Scientist: A phenylalanine lies among the strands of this site, with aliphatic and charged side chains around it. The target is a KOW domain-containing protein from Acinetobacter: MNAELEVNSFKAGDKIVSICGDYEGSLLEVEAVLSRKGQIIIFFEYDDTICDALSLHFRHARDAEIDAGKWIEVA

The starting design is a 91-residue minibinder: NELLKRVYDFLKKNKDDKEARATRINIIALLYVIAELDGEQKKEIEKIFKSFGIDLSKYKFSNDIIDISKEEAEEIIIEFIDAFEKRKALQ

The predicted pose of the binder on its target:
Amino acid sequence: MNAELEVNSFKAGDKIVSICGDYEGSLLEVEAVLSRKGQIIIFFEYDDTICDALSLHFRHARDAEIDAGKWIEVA
Amino acid sequence: NELLKRVYDFLKKNKDDKEARATRINIIALLYVIAELDGEQKKEIEKIFKSFGIDLSKYKFSNDIIDISKEEAEEIIIEFIDAFEKRKALQ
């Protein structure tokens, strides 16, 4: 069973990347999470600022992406 | 007011505590919602940020992403503070 919505649980410390290539494909780290009324909002640092975004636009980084420090296209 | 006094006390008590970072970010985000919905409270909130050296330009929050009322935001702030204080008391 592979339901993307069920596997996108985030917590502080998690390494993530944008599904859409936003933030220049940077490896990001969750700083905080706010969950209310079925919305899950994550907070992360990018370009020396703290940003917020809907969690549905992100996924956990893969081991290779953590090692590389960035998004990696899967071949 | 009672909410902002609670927030001030939390920030003062926990300013050097790395474990308070996530809670601090959540509180700032919710205060941002309140400041957008209540211009009178906005000035008081900005004074709190200034008192603790919190630079709002360091935060790029979307106005529409946190879709809750002012009252809900206030309740959630208290919940975060209460939860944090309970965790610290158990250590």
């Amino acid at each position: 069973m592979n339901a993307e919505l069920e596997v996108n649980s985030f917590k502080a410390g998690d390494k993530i990347v944008s599904i859409c290539g936003d933030y220049e494909g940077s490896l990001l780290e969750v700083e905080a999470v706010l969950s209310r009324k079925g919305q899950i909002i994550i907070f992360f640092e990018y370009d020396d600022t703290i940003c917020d975004a809907l969690s549905l636009h992100f996924r956990h980084a893969r081991d290779a992406e953590i090692d590389a420090g960035k998004w990696i296209e899967v071949a | 007011n009672e909410l902002l006094k609670r927030v001030y006390d939390f920030l003062k008590k926990n300013k050097d505590d790395k474990e308070a970072r996530a809670t601090r970010i959540n509180i700032i985000a919710l205060l941002y919602v309140i400041a957008e919905l209540d211009g009178e409270q906005k000035k008081e909130i900005e004074k709190i940020f200034k008192s603790f050296g919190i630079d709002l330009s360091k935060y790029k929050f979307s106005n529409d992403i946190i879709d809750i009322s002012k009252e809900e935001a206030e309740e959630i702030i208290i919940e975060f503070i209460d939860a944090f204080e309970k965790r610290k008391a158990l250590q």

Colleague: Every structure and every effect on binding we discuss is a computational prediction, with nothing measured.

Scientist: The first step is I65→L in the binder's helix 4, where the isoleucine rests against target I41, D52, A53 and L54. Would it tighten or loosen the grip?

Colleague: Tighten it, by prediction, so this becomes the working design. Leucine keeps those neighbours, and its backbone gains a hydrogen bond to target Q39. Its different branching may let the helix settle more comfortably.

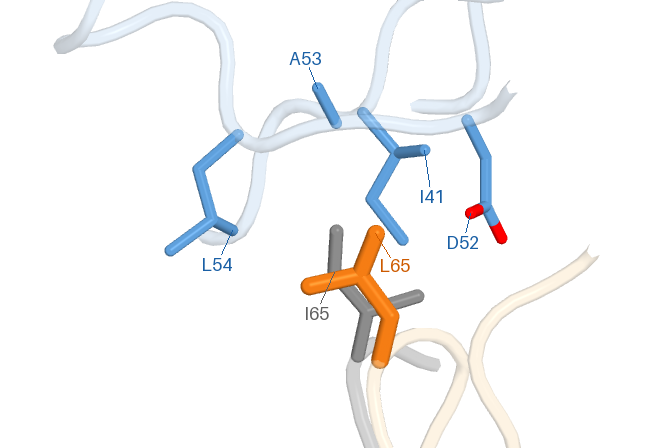
I65→L beside target I41, D52, A53 and L54, with the old side chain gray, the new one orange and target residues blue. Each close-up shows one of several predicted models, with close polar atoms joined by dashes; only those that persist from model to model count as bonds in the text.

Scientist: In the binder's loop, Y59 touches target I50, and K60 pairs backbones with that same residue. What is the expected outcome of Y59→F/K60→R?

Colleague: Likely improved, and both mutations are kept. Those contacts persist, and R60 reaches target C51. Elsewhere, binder L30 and I68 meet target L34 and binder D64 meets target L54, though the bond to target Q39 goes. Phenylalanine may suit the nonpolar contact better, but neither mutation can take the credit alone.

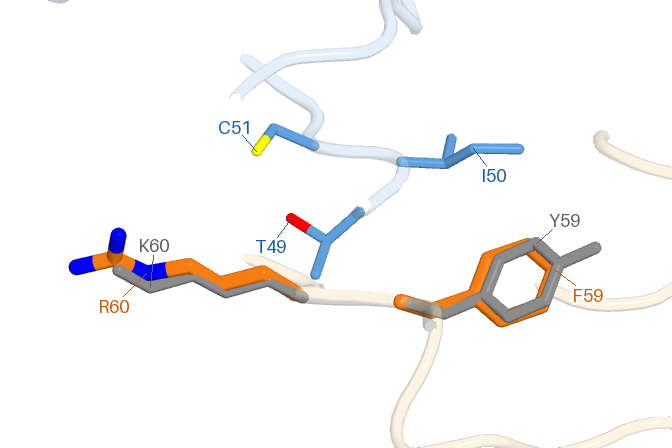
Y59→F/K60→R beside target T49, I50 and C51.

Scientist: Binder L65 now only grazes target L34, I41 and D52. Binder D67 brushes target R36, and binder I68 lies against target L34 and R36. Would I regret ordering L65→F/D67→G/I68→S?

Colleague: Probably; predicted binding gets worse. F65 spreads over target L34, R36, I41, F43 and D52, the G67 backbone bonds to target K37, and S68 bonds to target R36. Those gains don't explain the decline. Perhaps glycine loosens helix 4, or serine gives up useful nonpolar contact.

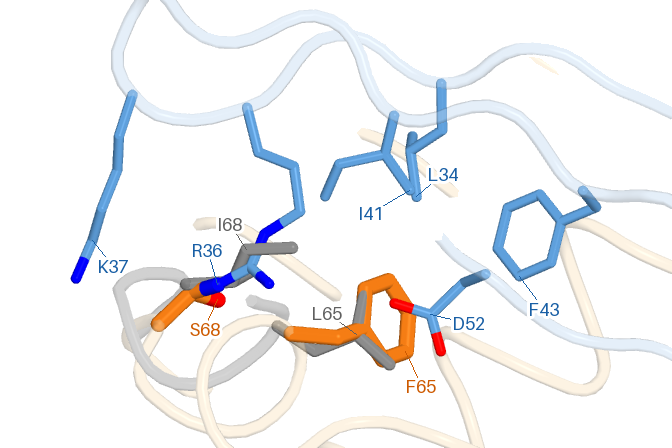
L65→F/I68→S beside target L34, R36, K37, I41, F43 and D52.

Scientist: Binder L30 touches target L34, binder D64 touches target L54, and E72 in helix 5 forms a salt bridge with target R36. Is L30→F/D64→N/E72→K worth pursuing?

Colleague: No, it is predicted to bind far worse. F30 and N64 keep their partners, but K72 has no steady contact. Putting a positive charge near target R36 and K37 is a plausible cause, though that mutation isn't isolated.

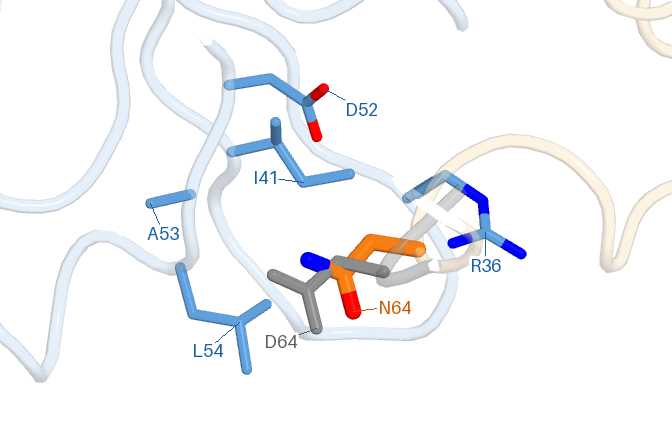
D64→N with target R36, I41, D52, A53 and L54.

Scientist: On the binder's helix 2, R21 makes a salt bridge with target E31, and I25 nestles against target A32, F43 and I50. Is R21→K/I25→Y likely to strengthen binding?

Colleague: No, it probably weakens it greatly. K21 keeps the bridge, while Y25 touches target E31 and I50 but leaves A32 and F43. The tyrosine may be too bulky for that nonpolar patch, and the shorter lysine could also contribute.

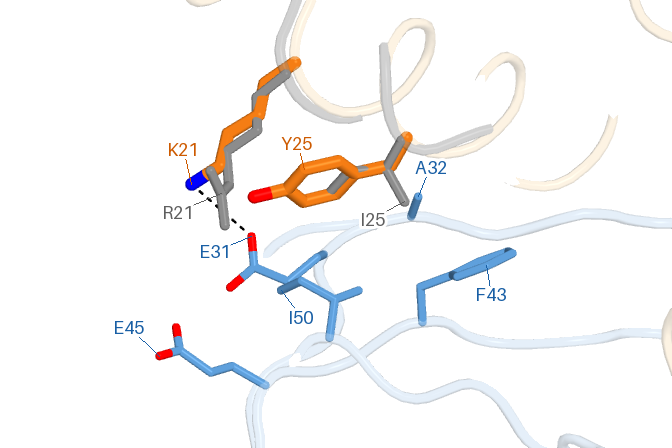
R21→K/I25→Y beside target E31, A32, F43, E45 and I50.

Scientist: F59→L/E72→Q changes the ring on target I50 and the acid paired with target R36. Would the grip tighten or loosen?

Colleague: Loosen, according to the prediction. L59 still touches target I50, but binder I25 no longer does. Q72 loses the salt bridge and only skims target K37. Both the smaller side chain and the missing charge could matter.

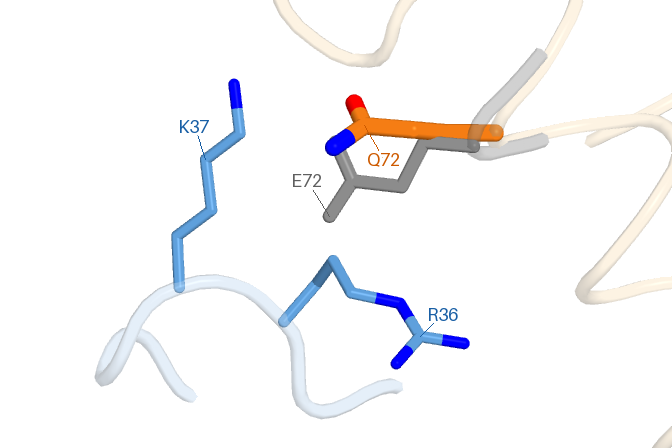
E72→Q beside target R36 and K37.

Scientist: Binder E85, in helix 5, has no steady contact with the target. How should E85→L compare with the working design?

Colleague: Likely comparable, so it isn't kept. Leucine makes no lasting contact either, although binder I25 picks up target E31. The position seems too remote to matter much.

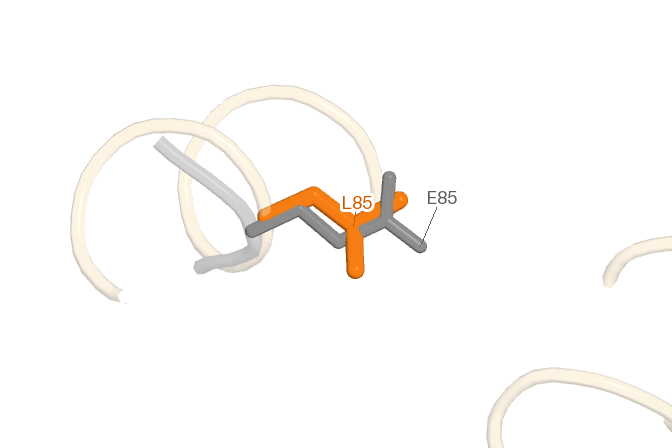
E85→L, with no target residue close enough to be drawn.

Scientist: N26 in the binder's helix 2 hydrogen-bonds to the backbone of target V33. Is N26→L something I'd regret ordering?

Colleague: Not really; predicted binding is about the same, and the working design stays as it is. L26 trades the bond for packing against target A32 and F43. Target L34 gains binder I76 but loses binder L30 and I68, so the gains and losses may cancel.

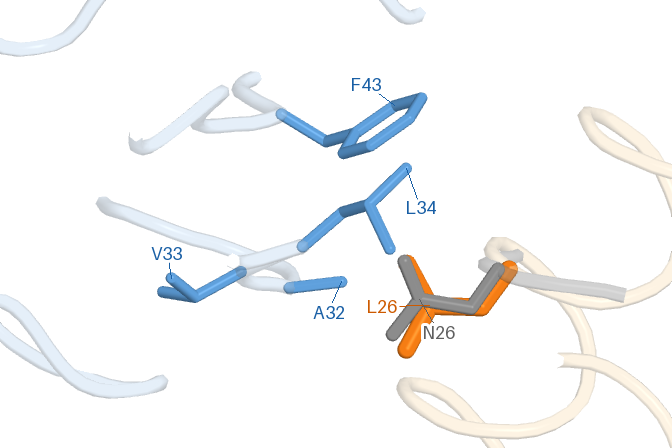
N26→L beside target A32, V33, L34 and F43.

Scientist: Back in the loop, binder F59 leans on target I50, while binder R60 pairs with its backbone and touches target C51. Is F59→Y/R60→H worth pursuing?

Colleague: No, it is expected to bind worse. The contacts with target I50 survive, but H60 touches target T49 instead of C51, and binder D64 and I68 lose target L54 and L34 respectively. This fits a preference for phenylalanine over tyrosine at 59, though position 60 changes in both comparisons.

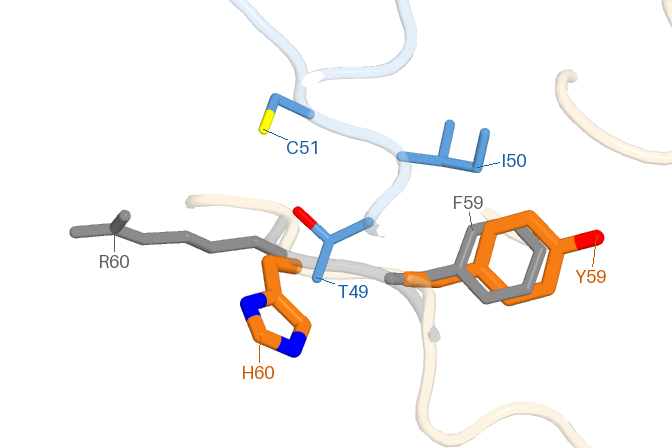
F59→Y/R60→H beside target T49, I50 and C51.

Scientist: Binder A22 sits against target A32, binder I25 covers target A32, F43 and I50, and binder L65 makes only glancing contacts. Is A22→E/I25→R/L65→F likely to strengthen binding?

Colleague: No, it probably weakens it severely. The binder can't be placed reliably, so there are no new contacts to read. My inference is that long, charged side chains fit poorly where helix 2 lies against nonpolar residues.

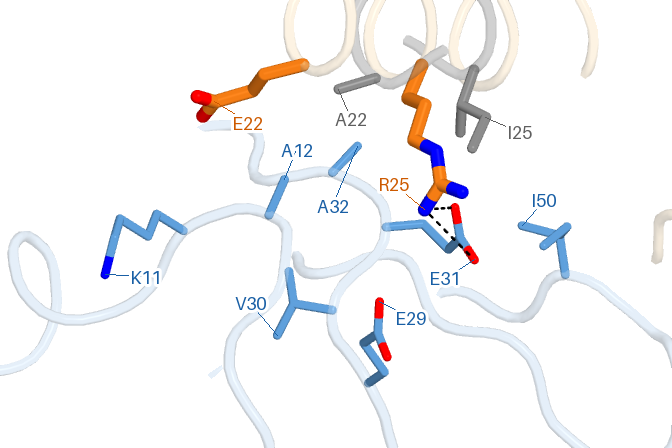
A22→E/I25→R with target residues including V30, E31, A32 and I50.

Scientist: Binder A29 and F61 both touch target F43, and binder E72 pairs with target R36. Would A29→L/F61→W/E72→A tighten or loosen the grip?

Colleague: Loosen it sharply, by prediction, with no dependable binding arrangement. Enlarging both residues may crowd target F43, while alanine at 72 cannot form a salt bridge. These effects can't be separated here.

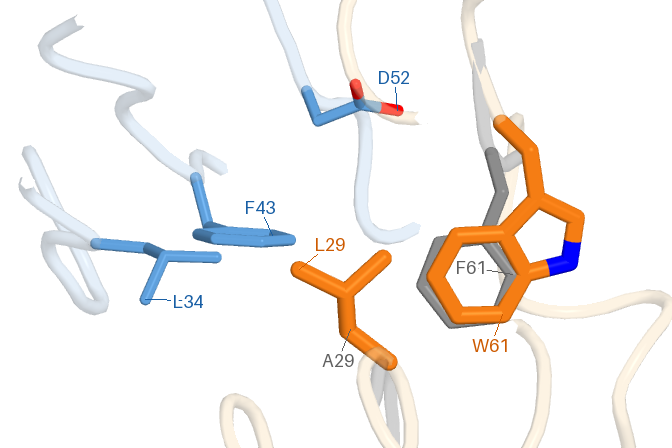
A29→L/F61→W with target L34, F43 and D52.

Scientist: R21→L changes only the binder arginine that pairs with target E31. What outcome is expected against the working design?

Colleague: Likely much impaired. Leucine hardly reaches target E31, binder I25 comes off target I50, and binder L30 and I68 come off target L34. This single mutation suggests that the salt bridge helps hold helix 2 in position for its nonpolar contacts.

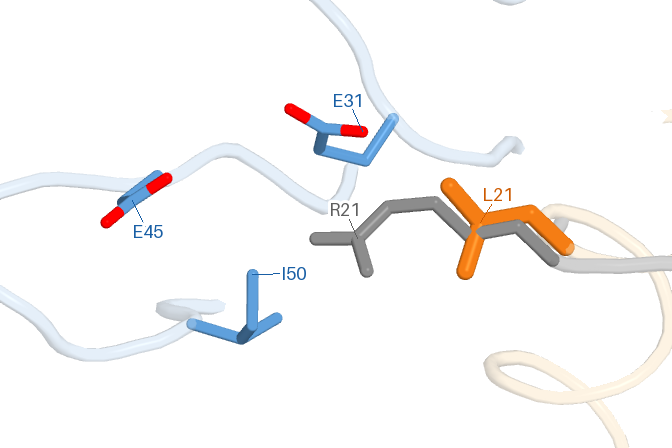
R21→L beside target E31, E45 and I50.

Scientist: F59→V changes only the loop residue resting on target I50. Would I regret ordering it?

Colleague: Probably; computed binding gets far worse. Valine just brushes target T49 and I50, and binder I25, L30 and I68 lose the same contacts as in the previous step. A short, branched side chain seems unable to fill the space that the ring occupies.

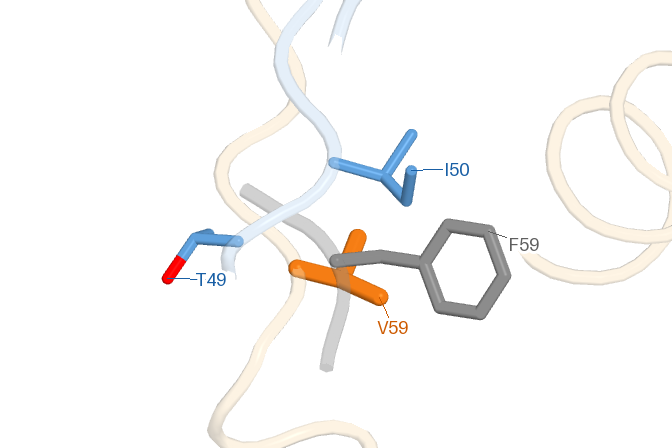
F59→V beside target T49 and I50.

Scientist: On the binder's helix 2, A22 touches target A32 and L30 touches target L34. Is A22→K/L30→I worth pursuing?

Colleague: No, it is predicted to bind far worse, and its placement is uncertain. Both variants with a long, charged residue at 22 fare badly, which suggests there is little room opposite target A32. Each carries other mutations, however.

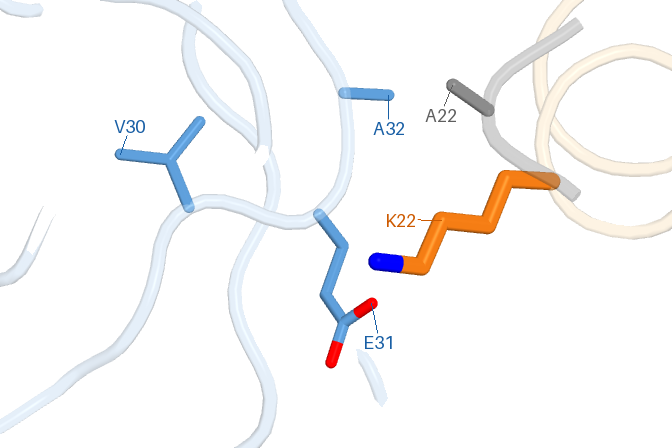
A22→K laid onto the earlier design's pose, beside target V30, E31 and A32.

Scientist: Binder N26 bonds to the backbone of target V33, binder I66 in helix 4 now has no steady contact, and F80 in helix 5 touches target L34. Is N26→L/I66→L/F80→V likely to strengthen binding?

Colleague: Yes, likely, and all three mutations enter the working design. L26 covers target A32, V33, L34 and F43, while L66 and V80 make no lasting target contact. Binder L65 gains target I41, and binder I76 gains target L34 as binder I68 leaves it. Since N26→L alone is about neutral, the gain appears to need at least one companion. Perhaps removing the ring at 80 lets the leucine settle across the strand.

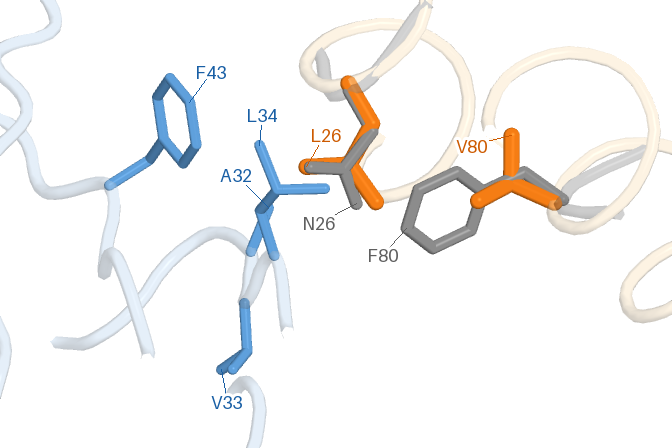
N26→L/F80→V beside target A32, V33, L34 and F43.

Scientist: Binder R60 still pairs backbones with target I50 and touches target C51. Would R60→T tighten or loosen the grip?

Colleague: Neither, likely, so arginine stays. Threonine keeps the backbone pairing and forms a hydrogen bond with target T49 in place of the C51 contact. That may be an even trade, at a position that seems to work largely through its backbone.

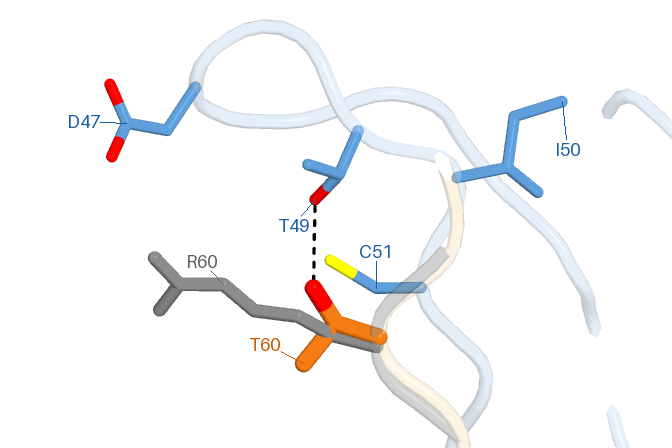
R60→T beside target D47, T49, I50 and C51.

Scientist: Which design comes out best overall?

Colleague: The one carrying N26→L/Y59→F/K60→R/I65→L/I66→L/F80→V. It is predicted to bind far better than the start, with a confidently modelled interface: NELLKRVYDFLKKNKDDKEARATRILIIALLYVIAELDGEQKKEIEKIFKSFGIDLSKFRFSNDLLDISKEEAEEIIIEVIDAFEKRKALQ

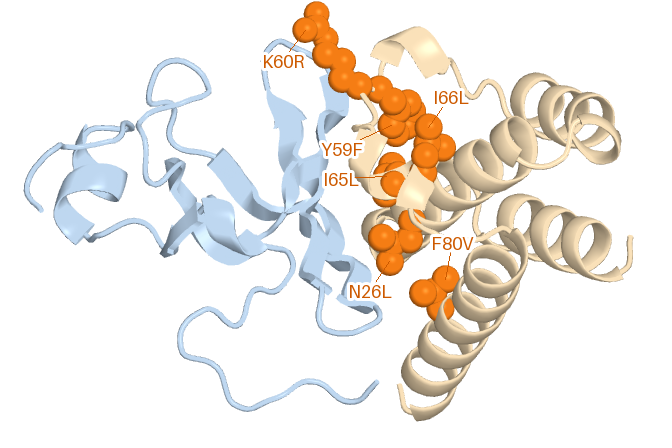
The whole final complex, with the target pale blue, the binder pale orange and side chains that differ from the start as orange spheres.

Scientist: So what does this target want from a binder?

Colleague: The predictions favor close nonpolar cover over target A32, L34, F43 and I50. On the binder, that means small residues at 22 and 29, isoleucine at 25, and phenylalanines at 59 and 61. Leucine is favored at 65, beside target I41, and at 26 when accompanied by the mutations at 66 and 80.

Around that patch, they favor complementary charges, with binder R21 opposite target E31 and binder E72 opposite target R36 and K37. The binder's loop pairs its backbone with target I50 through positions 58 and 60, where either arginine or threonine serves at 60, and binder S62 hydrogen-bonds to target D52.

The clearest things to avoid are losing the positive charge at 21 and shrinking 59 to valine. Less directly, because the mutations come in groups, the predictions also disfavor removing the acid at 72, putting bulky or charged residues at 22 and 25, and enlarging 29 and 61 around target F43.